User: I'm looking at a 63-residue minibinder against the bacterial large ribosomal subunit protein uL10, from Bacillota. Which surface of the target does it cover, and how sure is any of this?
Target sequence: MISRKEKEQLVNELKEKFTKAESAILTDYRGLDVEKISELRKRLREANVEYKVVKNTLARIAAKESGLDFLEEHLVGPTAIAFSYDDPVAPAKILNKFAKEFKILEVKMGLVEGKLMSPTDINALADLPSREVLIAKALAGMQSPISGFVNVLNGPIRGLVYTLKAIQDKKSA
Starting binder sequence: DMYDFENMSLDELEELKRKHFRQSVQRVKEEIDDEDEKEILYSIALEWNMRIMAEILKKRAEQ

This is the structural model for those sequences.
Amino acid sequence: MISRKEKEQLVNELKEKFTKAESAILTDYRGLDVEKISELRKRLREANVEYKVVKNTLARIAAKESGLDFLEEHLVGPTAIAFSYDDPVAPAKILNKFAKEFKILEVKMGLVEGKLMSPTDINALADLPSREVLIAKALAGMQSPISGFVNVLNGPIRGLVYTLKAIQDKKSA
Amino acid sequence: DMYDFENMSLDELEELKRKHFRQSVQRVKEEIDDEDEKEILYSIALEWNMRIMAEILKKRAEQ
């Protein structure tokens, strides 16, 4: 049993992760044993993605205090969260592949660049080139208008590209 | 389920029981710094240990 002070520290740590993460994908690990969770964590860590098994009561408090109240309905049952602080697409790619291999892991939803994504959206995100590749393609195509490139992408992917472009423009300013 | 318990022999189940919990605990010790996360993962390890023991007892009763 942890103290109120320790509980507050854990909540604050989760709030920091929600605030700093470029993406957070919630998964249901029901039916996985420790060994499989460890294998998944290792794959994600190789891509610089943190995979954390959370207590739902603490995670709900952290989500609410971070203005992410809509997460509460998904913080039920055995929950683990993949946090990416650099490549917002990496967790989607790895989780999608792992779920296909083992069928037990279930993606519940994701928060990518502040946008709520369904499991279907996350599957589509898994097929994207990396963030760096998207930026390089956009820059290479800027001898033609960026709008032409974006128009050939589907809705959730288009939103991600606009977000990445806005970040790029800020860095250049 | 990760394991096909119905198609495992009693010997296979007992071998799994003997090593599974110890291996799981060792993974948690090696990989996890967060005490709260350790508690959850130890609970998962214990749950599987109990599930495997339940399958062993069921198979013994069938014999």
């Amino acid at each position: 049993m942890i103290s109120r002070k320790e509980k507050e520290q854990l909540v604050n740590e989760l709030k920091e992760k929600f605030t700093k993460a470029e993406s957070a994908i919630l998964t249901d690990y029901r039916g996985l044993d420790v060994e499989k969770i460890s294998e998944l964590r290792k794959r994600l860590r190789e891509a610089n993605v943190e995979y954390k098994v959370v207590k739902n009561t603490l995670a709900r408090i952290a989500a609410k205090e971070s203005g992410l109240d809509f997460l509460e309905e998904h913080l039920v049952g055995p929950t683990a969260i993949a946090f990416s602080y650099d490549d917002p697409v990496a967790p989607a790619k790895i989780l999608n592949k792992f779920a296909k291999e083992f069928k037990i892991l279930e993606v519940k939803m994701g928060l990518v660049e502040g946008k709520l994504m369904s499991p279907t959206d996350i599957n589509a995100l898994a097929d994207l080139p990396s963030r760096e590749v998207l930026i390089a393609k956009a820059l290479a195509g800027m001898q033609s208008p960026i709008s032409g490139f974006v128009n050939v992408l589907n809705g959730p992917i288009r939103g991600l590209v606009y977000t990445l472009k806005a970040i790029q423009d800020k860095k250049s300013a | 389920d990760m394991y096909d318990f119905e198609n495992m022999s009693l010997d296979e189940l007992e071998e799994l029981k003997r090593k599974h919990f110890r291996q799981s605990v060792q993974r948690v010790k090696e990989e996890i710094d967060d005490e709260d996360e350790k508690e959850i993962l130890y609970s998962i390890a214990l749950e599987w240990n109990m599930r495997i023991m339940a399958e062993i007892l069921k198979k013994r009763a069938e014999q």

Advisor: The binder covers a mixed surface. At its centre is a target helix carrying Val34, Glu35, Ile37, Ser38 and Arg41. On one side is the target loop from Tyr29 to Asp33, with Ile104 nearby; on the other are the strand residues Lys52 and Val53, followed by Val54 and Lys55. Greasy patches therefore sit among charges of both signs. The binder answers with two helices and the loops beside them. Nobody has made or tested any of these binders: the structures and the effects on binding are all computed predictions.

User: Start with trial 1, on the binder's first helix. Would Arg27→Ile help or hurt the interaction with the target?

Advisor: Hurt, and by a large margin, in the predictions; the starting design remains the incumbent. Arg27 lies against the target's Glu35 and forms a salt bridge with it. With isoleucine there, the model no longer settles on a trustworthy arrangement of the two proteins, so there are no new contacts to read. Isoleucine has no charge to offer Glu35, but the contacts can't show whether that alone accounts for so large a drop.

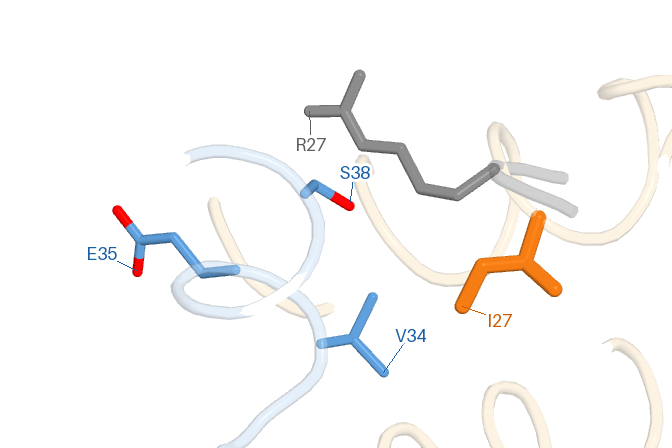
Binder mutation Arg27→Ile, with the old side chain in gray, the new one in orange and target residues Val34, Glu35 and Ser38 in blue. The close-ups each come from a single predicted structure, whose polar contacts are dashed; a bond that most other predictions lack is treated as absent in the text.

User: Trial 2 puts a polar side chain at the same place. Does Arg27→Gln compromise recognition of the target?

Advisor: Yes, predicted recognition is badly compromised, and the incumbent stands. Glutamine is polar but uncharged, so the salt bridge to the target's Glu35 is gone. What remains is a faint brush against the target's Val34, Glu35 and Ser38. The likely reason is that loose contact of this kind does not make up for what the arginine supplied.

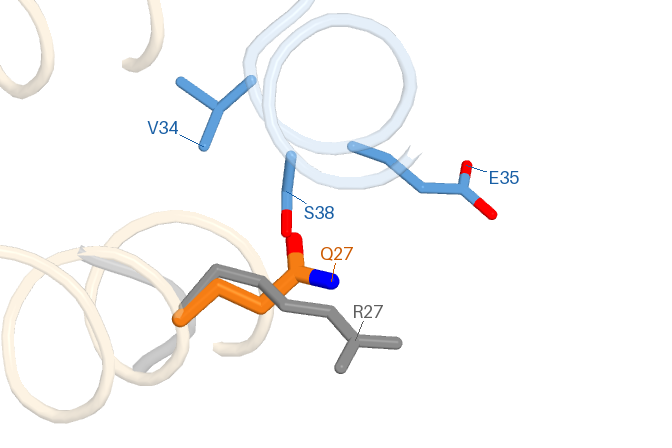
Binder mutation Arg27→Gln beside target residues Val34, Glu35 and Ser38.

User: Trial 3 keeps a positive charge there but also changes the second helix. If the Arg27→Lys/Glu37→Leu variant were made, would it lose grip on the target?

Advisor: Yes, its grip is predicted to loosen greatly, and the incumbent is unchanged. Glu37 is a busy residue in the starting design: it forms salt bridges with the target's Arg41 and Lys52, lies against Lys52 and Val53, and hydrogen-bonds to the backbone of Val53. Leucine can do none of the polar work. Lysine at 27 at least keeps the charge, which makes the loss at 37 the easier one to suspect, but the two mutations came together and the variant has no reliable predicted pose.

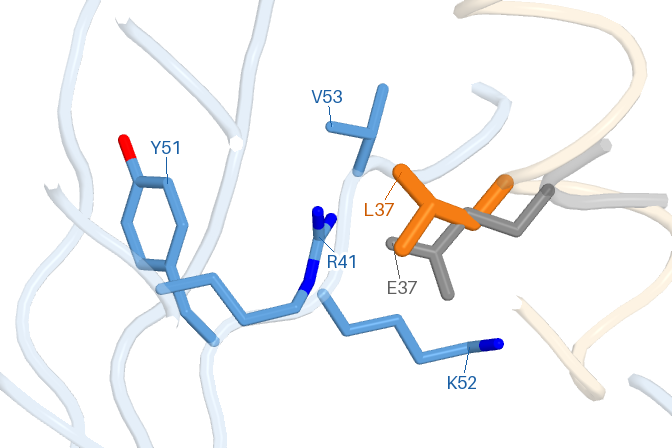
Binder mutation Glu37→Leu, laid onto the earlier design's pose, near target residues Arg41, Tyr51, Lys52 and Val53.

User: In trial 4 a greasy residue on the second helix becomes aromatic. Would Ile40→Phe help or hurt the interaction with the target?

Advisor: Hurt, severely, according to the predictions, so the incumbent holds. Ile40 nestles against the target's Val53, Val54 and Lys55. Phenylalanine is also nonpolar, so greasiness is not what is missing. Its larger, flat ring may simply not fit where isoleucine did, though the model gives no dependable pose in which to check.

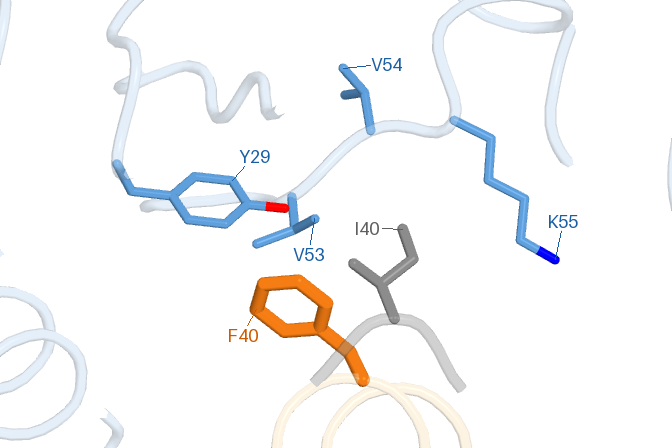
Binder mutation Ile40→Phe near target residues Tyr29, Val53, Val54 and Lys55.

User: Trial 5 pairs a loop residue with one on the second helix. Does Asp34→Glu/Ala45→Asn compromise recognition of the target?

Advisor: Yes, it is predicted to be strongly compromised, and the incumbent stays. Asp34 forms a salt bridge with the target's Lys52, while sitting near the like-charged Glu13 of the target. Glutamate keeps the charge but is longer. Ala45 only grazes the target's Val34, and asparagine there is bulkier and polar. Either change could disturb a close fit; with both made at once and no firm pose, the predictions don't say which matters.

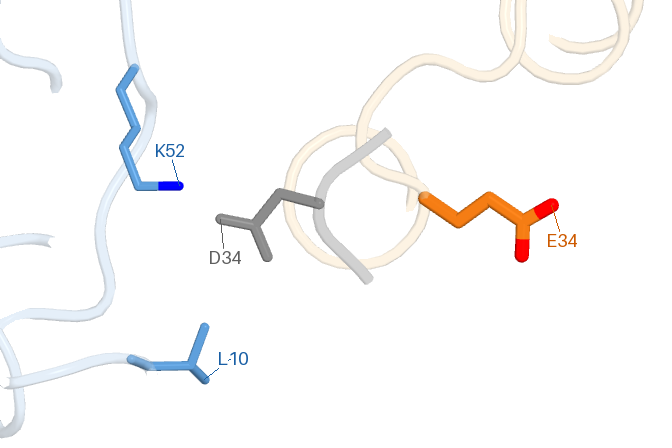
Binder mutation Asp34→Glu, laid onto the earlier design's pose, near target residues Leu10 and Lys52.

User: Trial 6 returns to position 37 and adds the tryptophan farther along that helix. If the Glu37→Gln/Trp48→Arg variant were made, would it lose grip on the target?

Advisor: Yes, a much weaker grip is predicted, and the incumbent carries on. Glutamine is close to glutamate in size but lacks the charge that pairs with the target's Arg41 and Lys52. Trp48 covers the target's Gly31, Leu32 and Asp33 and hydrogen-bonds to the backbone of Leu32; arginine gives up that broad aromatic surface. Both losses are plausible causes, but the trial cannot separate them, and the predicted pose is unreliable.

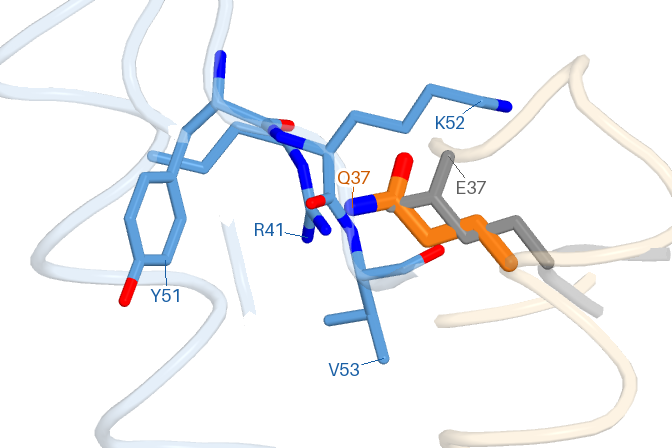
Binder mutation Glu37→Gln, laid onto the earlier design's pose, near target residues Arg41, Tyr51, Lys52 and Val53.

User: Trial 7 combines isoleucine at 27 with a change at 39. Would Arg27→Ile/Glu39→Met help or hurt the interaction with the target?

Advisor: Hurt, again by a wide predicted margin; the incumbent does not change. The binder's Glu39 forms a salt bridge with the target's Lys55, and uncharged methionine cannot. Since Arg27→Ile fares just as badly alone on this same design, the pair tells us little about position 39. Here too, the model finds no convincing pose.

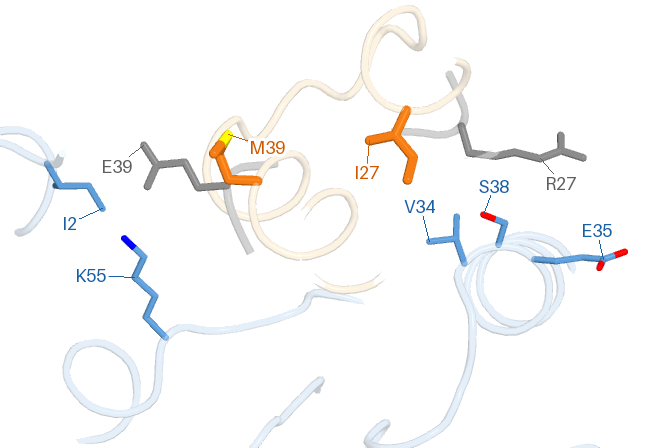
Binder mutations Arg27→Ile and Glu39→Met, with target residues Ile2, Val34, Glu35, Ser38 and Lys55.

User: Trial 8 tries an aromatic residue at 27. Does Arg27→Tyr compromise recognition of the target?

Advisor: Yes, heavily, in the predictions, and the starting design is still the incumbent. Tyrosine brings a ring and a hydroxyl group but no positive charge for the target's Glu35. That mismatch is a reasonable suspect, no more, because the predicted complex is too uncertain to show where the new side chain goes.

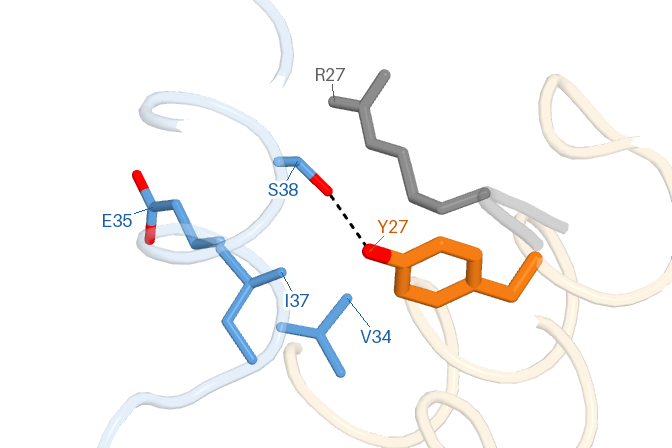
Binder mutation Arg27→Tyr near target residues Val34, Glu35, Ile37 and Ser38.

User: Trial 9 moves to the loop at the start of the binder. If the Met2→Leu variant were made, would it lose grip on the target?

Advisor: No, its grip is predicted to tighten, so the design with Leu2 becomes the incumbent. Met2 rests on the target's Gly31, Leu32, Asp33, Lys36 and Ile104. Leucine keeps all of those contacts except the one with Gly31. Both side chains are nonpolar and suit the greasy part of this patch, but the contact list does not explain why leucine does better.

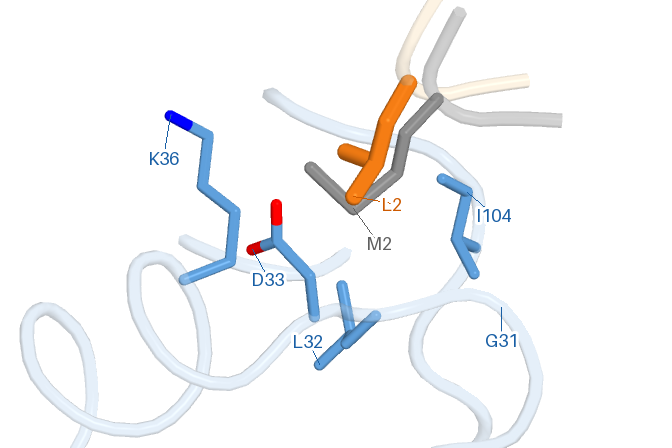
Binder mutation Met2→Leu near target residues Gly31, Leu32, Asp33, Lys36 and Ile104.

User: Trial 10 builds on Leu2 and changes two positions on the first helix. Would Leu16→Phe/Arg27→Ile help or hurt the interaction with the target?

Advisor: Help, in the predictions, and this pair joins Leu2 in the new incumbent. Position 16 has no lasting contact with the target before or after. At 27, the salt bridge to the target's Glu35 is lost, yet isoleucine now lies against Val34 and Glu35. Elsewhere, the binder's Tyr3 gains packing on Asp33, Gln23 gains packing on Glu35, and Glu31 swaps a salt bridge with Arg41 for one with Lys42. Isoleucine's nonpolar side chain suits Val34. Still, the same Arg27→Ile fails badly alone on the starting design, so the gain belongs to the combination on the Leu2 background, not to either mutation.

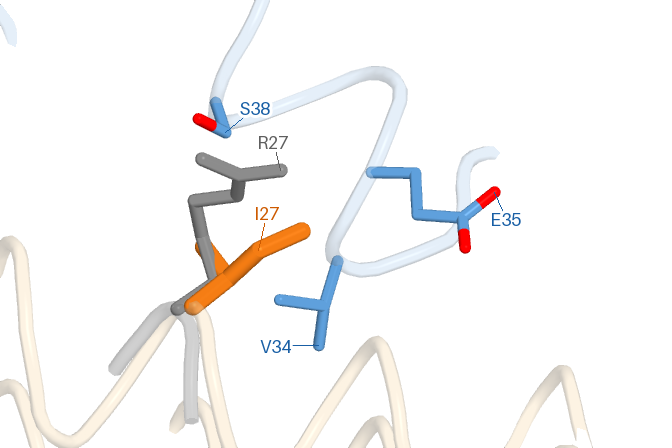
Binder mutation Arg27→Ile near target residues Val34, Glu35 and Ser38.

User: Trial 11 goes to the second helix. Does Glu47→Asn compromise recognition of the target?

Advisor: No, predicted recognition is essentially unaffected, and the incumbent is kept. Neither glutamate nor asparagine makes a lasting contact with the target here. Losing a negative charge probably matters little at a position that doesn't take part in the interface.

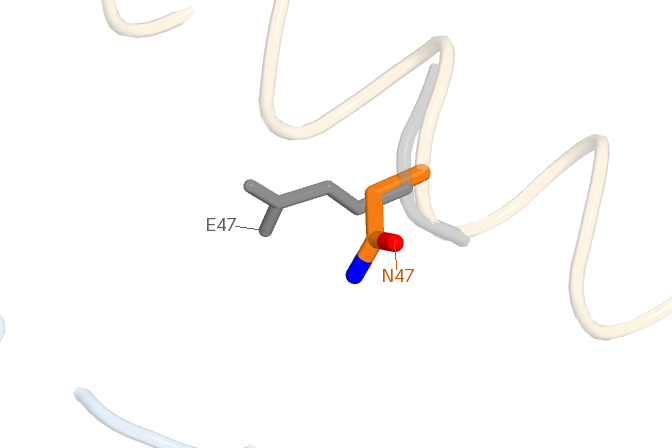
Binder mutation Glu47→Asn, with no target residue close enough to be drawn.

User: Trial 12 brings phenylalanine back at 40 and also changes the tryptophan. If the Ile40→Phe/Trp48→Thr variant were made, would it lose grip on the target?

Advisor: Yes, a drastic loosening is predicted, and the incumbent remains. Ile40 still covers the target's Val53, Val54 and Lys55, while Trp48 lies on Leu32 and Asp33 and hydrogen-bonds to the backbone of Leu32. Threonine is far smaller than tryptophan and would leave much of that surface bare. Phenylalanine at 40 already fares badly alone on the starting design, so the blame can't be assigned to 48, and no solid pose emerges.

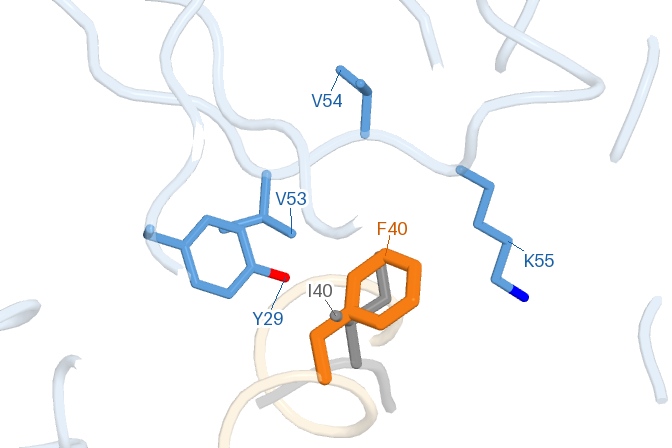
Binder mutation Ile40→Phe near target residues Tyr29, Val53, Val54 and Lys55.

User: Trial 13 places positive charges near the target's acidic residues. Would Tyr3→Arg/Gln23→Lys help or hurt the interaction with the target?

Advisor: Hurt, plainly, though the predicted drop is smaller than in most of the losing trials so far. The incumbent stays. Tyr3 hydrogen-bonds to the target's Asp33 and packs against it; Arg3 makes no lasting contact. Lys23 hardly meets Glu35, where Gln23 had packed. Leu2 also loses its hold on the target's Leu32, Lys36 and Ile104. Opposite charge alone evidently doesn't secure a contact here, and the loosened loop may be part of the cost.

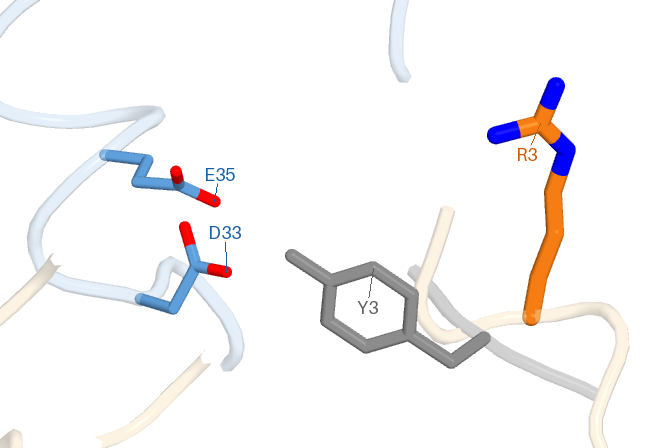
Binder mutation Tyr3→Arg near target residues Asp33 and Glu35.

User: Trial 14 swaps one ring for another on the first helix. Does His20→Tyr compromise recognition of the target?

Advisor: Yes, severely, in the predictions, so the incumbent stands. Oddly, Tyr20 keeps both the hydrogen bond to the target's Asp33 and the packing against it. Trp48 even gains contact with Gly31, while Gln23 loses its packing on Glu35. That one lost contact seems too little for so large a fall; the contacts leave it unexplained.

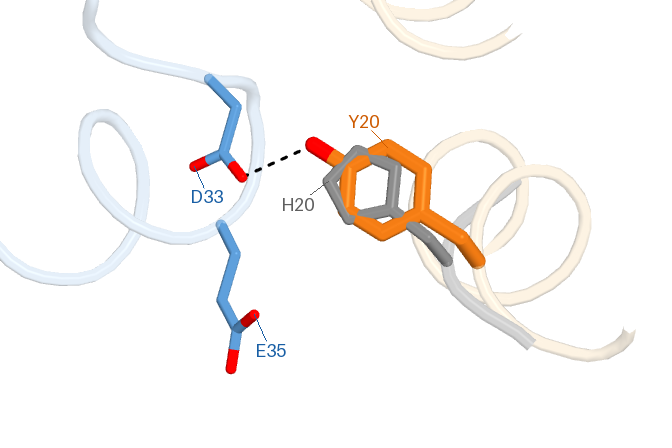
Binder mutation His20→Tyr near target residues Asp33 and Glu35.

User: Trial 15 enlarges a small residue facing the target helix. If the Ser24→Ile variant were made, would it lose grip on the target?

Advisor: Yes, its grip is predicted to loosen greatly, and the incumbent is unchanged. Ser24 sits snugly against the target's Val34. Isoleucine would seem a good chemical match for valine, but it is much bulkier than serine, and crowding is the likelier problem. The model offers no reliable pose to confirm that.

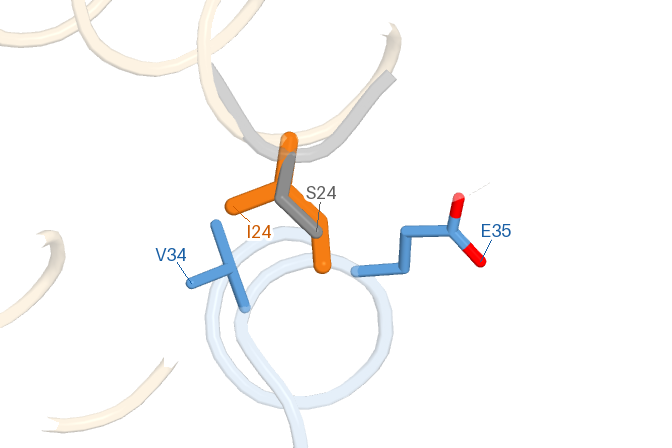
Binder mutation Ser24→Ile, laid onto the earlier design's pose, near target residues Val34 and Glu35.

User: Trial 16 alters two greasy contacts at once. Would Leu2→Ala/Ile40→Met help or hurt the interaction with the target?

Advisor: Hurt, by a large predicted margin, and the incumbent is retained. Met40 keeps Ile40's contacts with the target's Val53, Val54 and Lys55. Ala2, by contrast, is left with a glancing touch on Ile104, having lost Leu32, Asp33 and Lys36. Gln23 also loses Glu35, and Glu31 its salt bridge with Lys42, while Trp48 gains Gly31. Alanine's small size makes position 2 the likelier weak point, though the pair was never split.

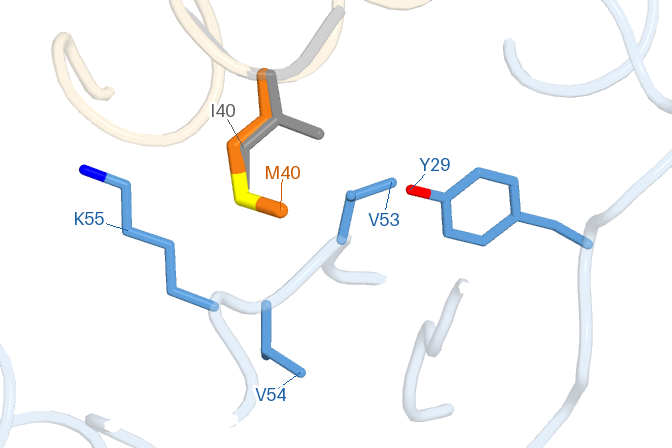
Binder mutation Ile40→Met near target residues Tyr29, Val53, Val54 and Lys55.

User: Which design comes out best overall?

Advisor: The one from trial 10, which carries Met2→Leu, Leu16→Phe and Arg27→Ile. It is predicted to bind better than the starting design, with a confidently modelled interface.
Final binder sequence: DLYDFENMSLDELEEFKRKHFRQSVQIVKEEIDDEDEKEILYSIALEWNMRIMAEILKKRAEQ

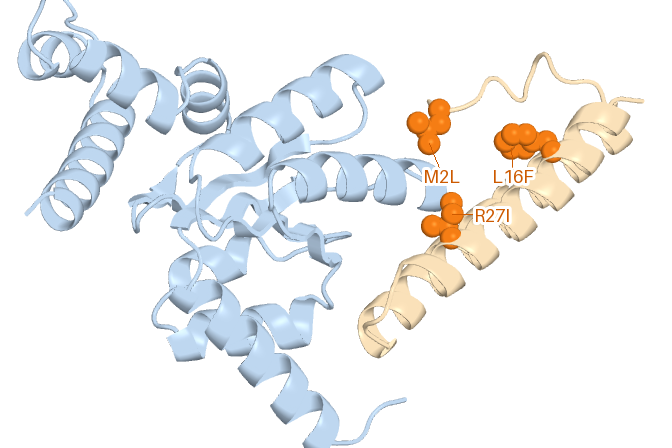
The whole final complex, with the target in pale blue, the binder in pale orange and the side chains that differ from the start as orange spheres.

User: So what does this target want from a binder?

Advisor: The predictions favor a medium-sized greasy residue at binder position 2, against the target's Leu32 and Ile104: leucine beats methionine, and alanine looks too small, though it was tried only alongside another mutation. They favor keeping Tyr3 and His20 at the target's Asp33; tyrosine at 20 fails for reasons the contacts don't reveal. Position 24 wants something small beside Val34.

On the second helix, Ile40 suits the target's Val53 and Val54, and phenylalanine is best avoided there. Trp48 covers Leu32 and Asp33, and no variant lacking it does well, although each also carried another change. The acidic residues at 34, 37 and 39 face the target's Lys52, Arg41 and Lys55. Keeping them is sensible, but their replacements, too, were tested only in pairs.

Position 27 depends on its surroundings. On the starting design, isoleucine, glutamine and tyrosine each fail alone; with Leu2 and Phe16 present, isoleucine is favored despite losing the salt bridge to Glu35. A mutation's value can thus change with its background. Position 47, away from the interface, tolerates asparagine and looks like a freer place to vary.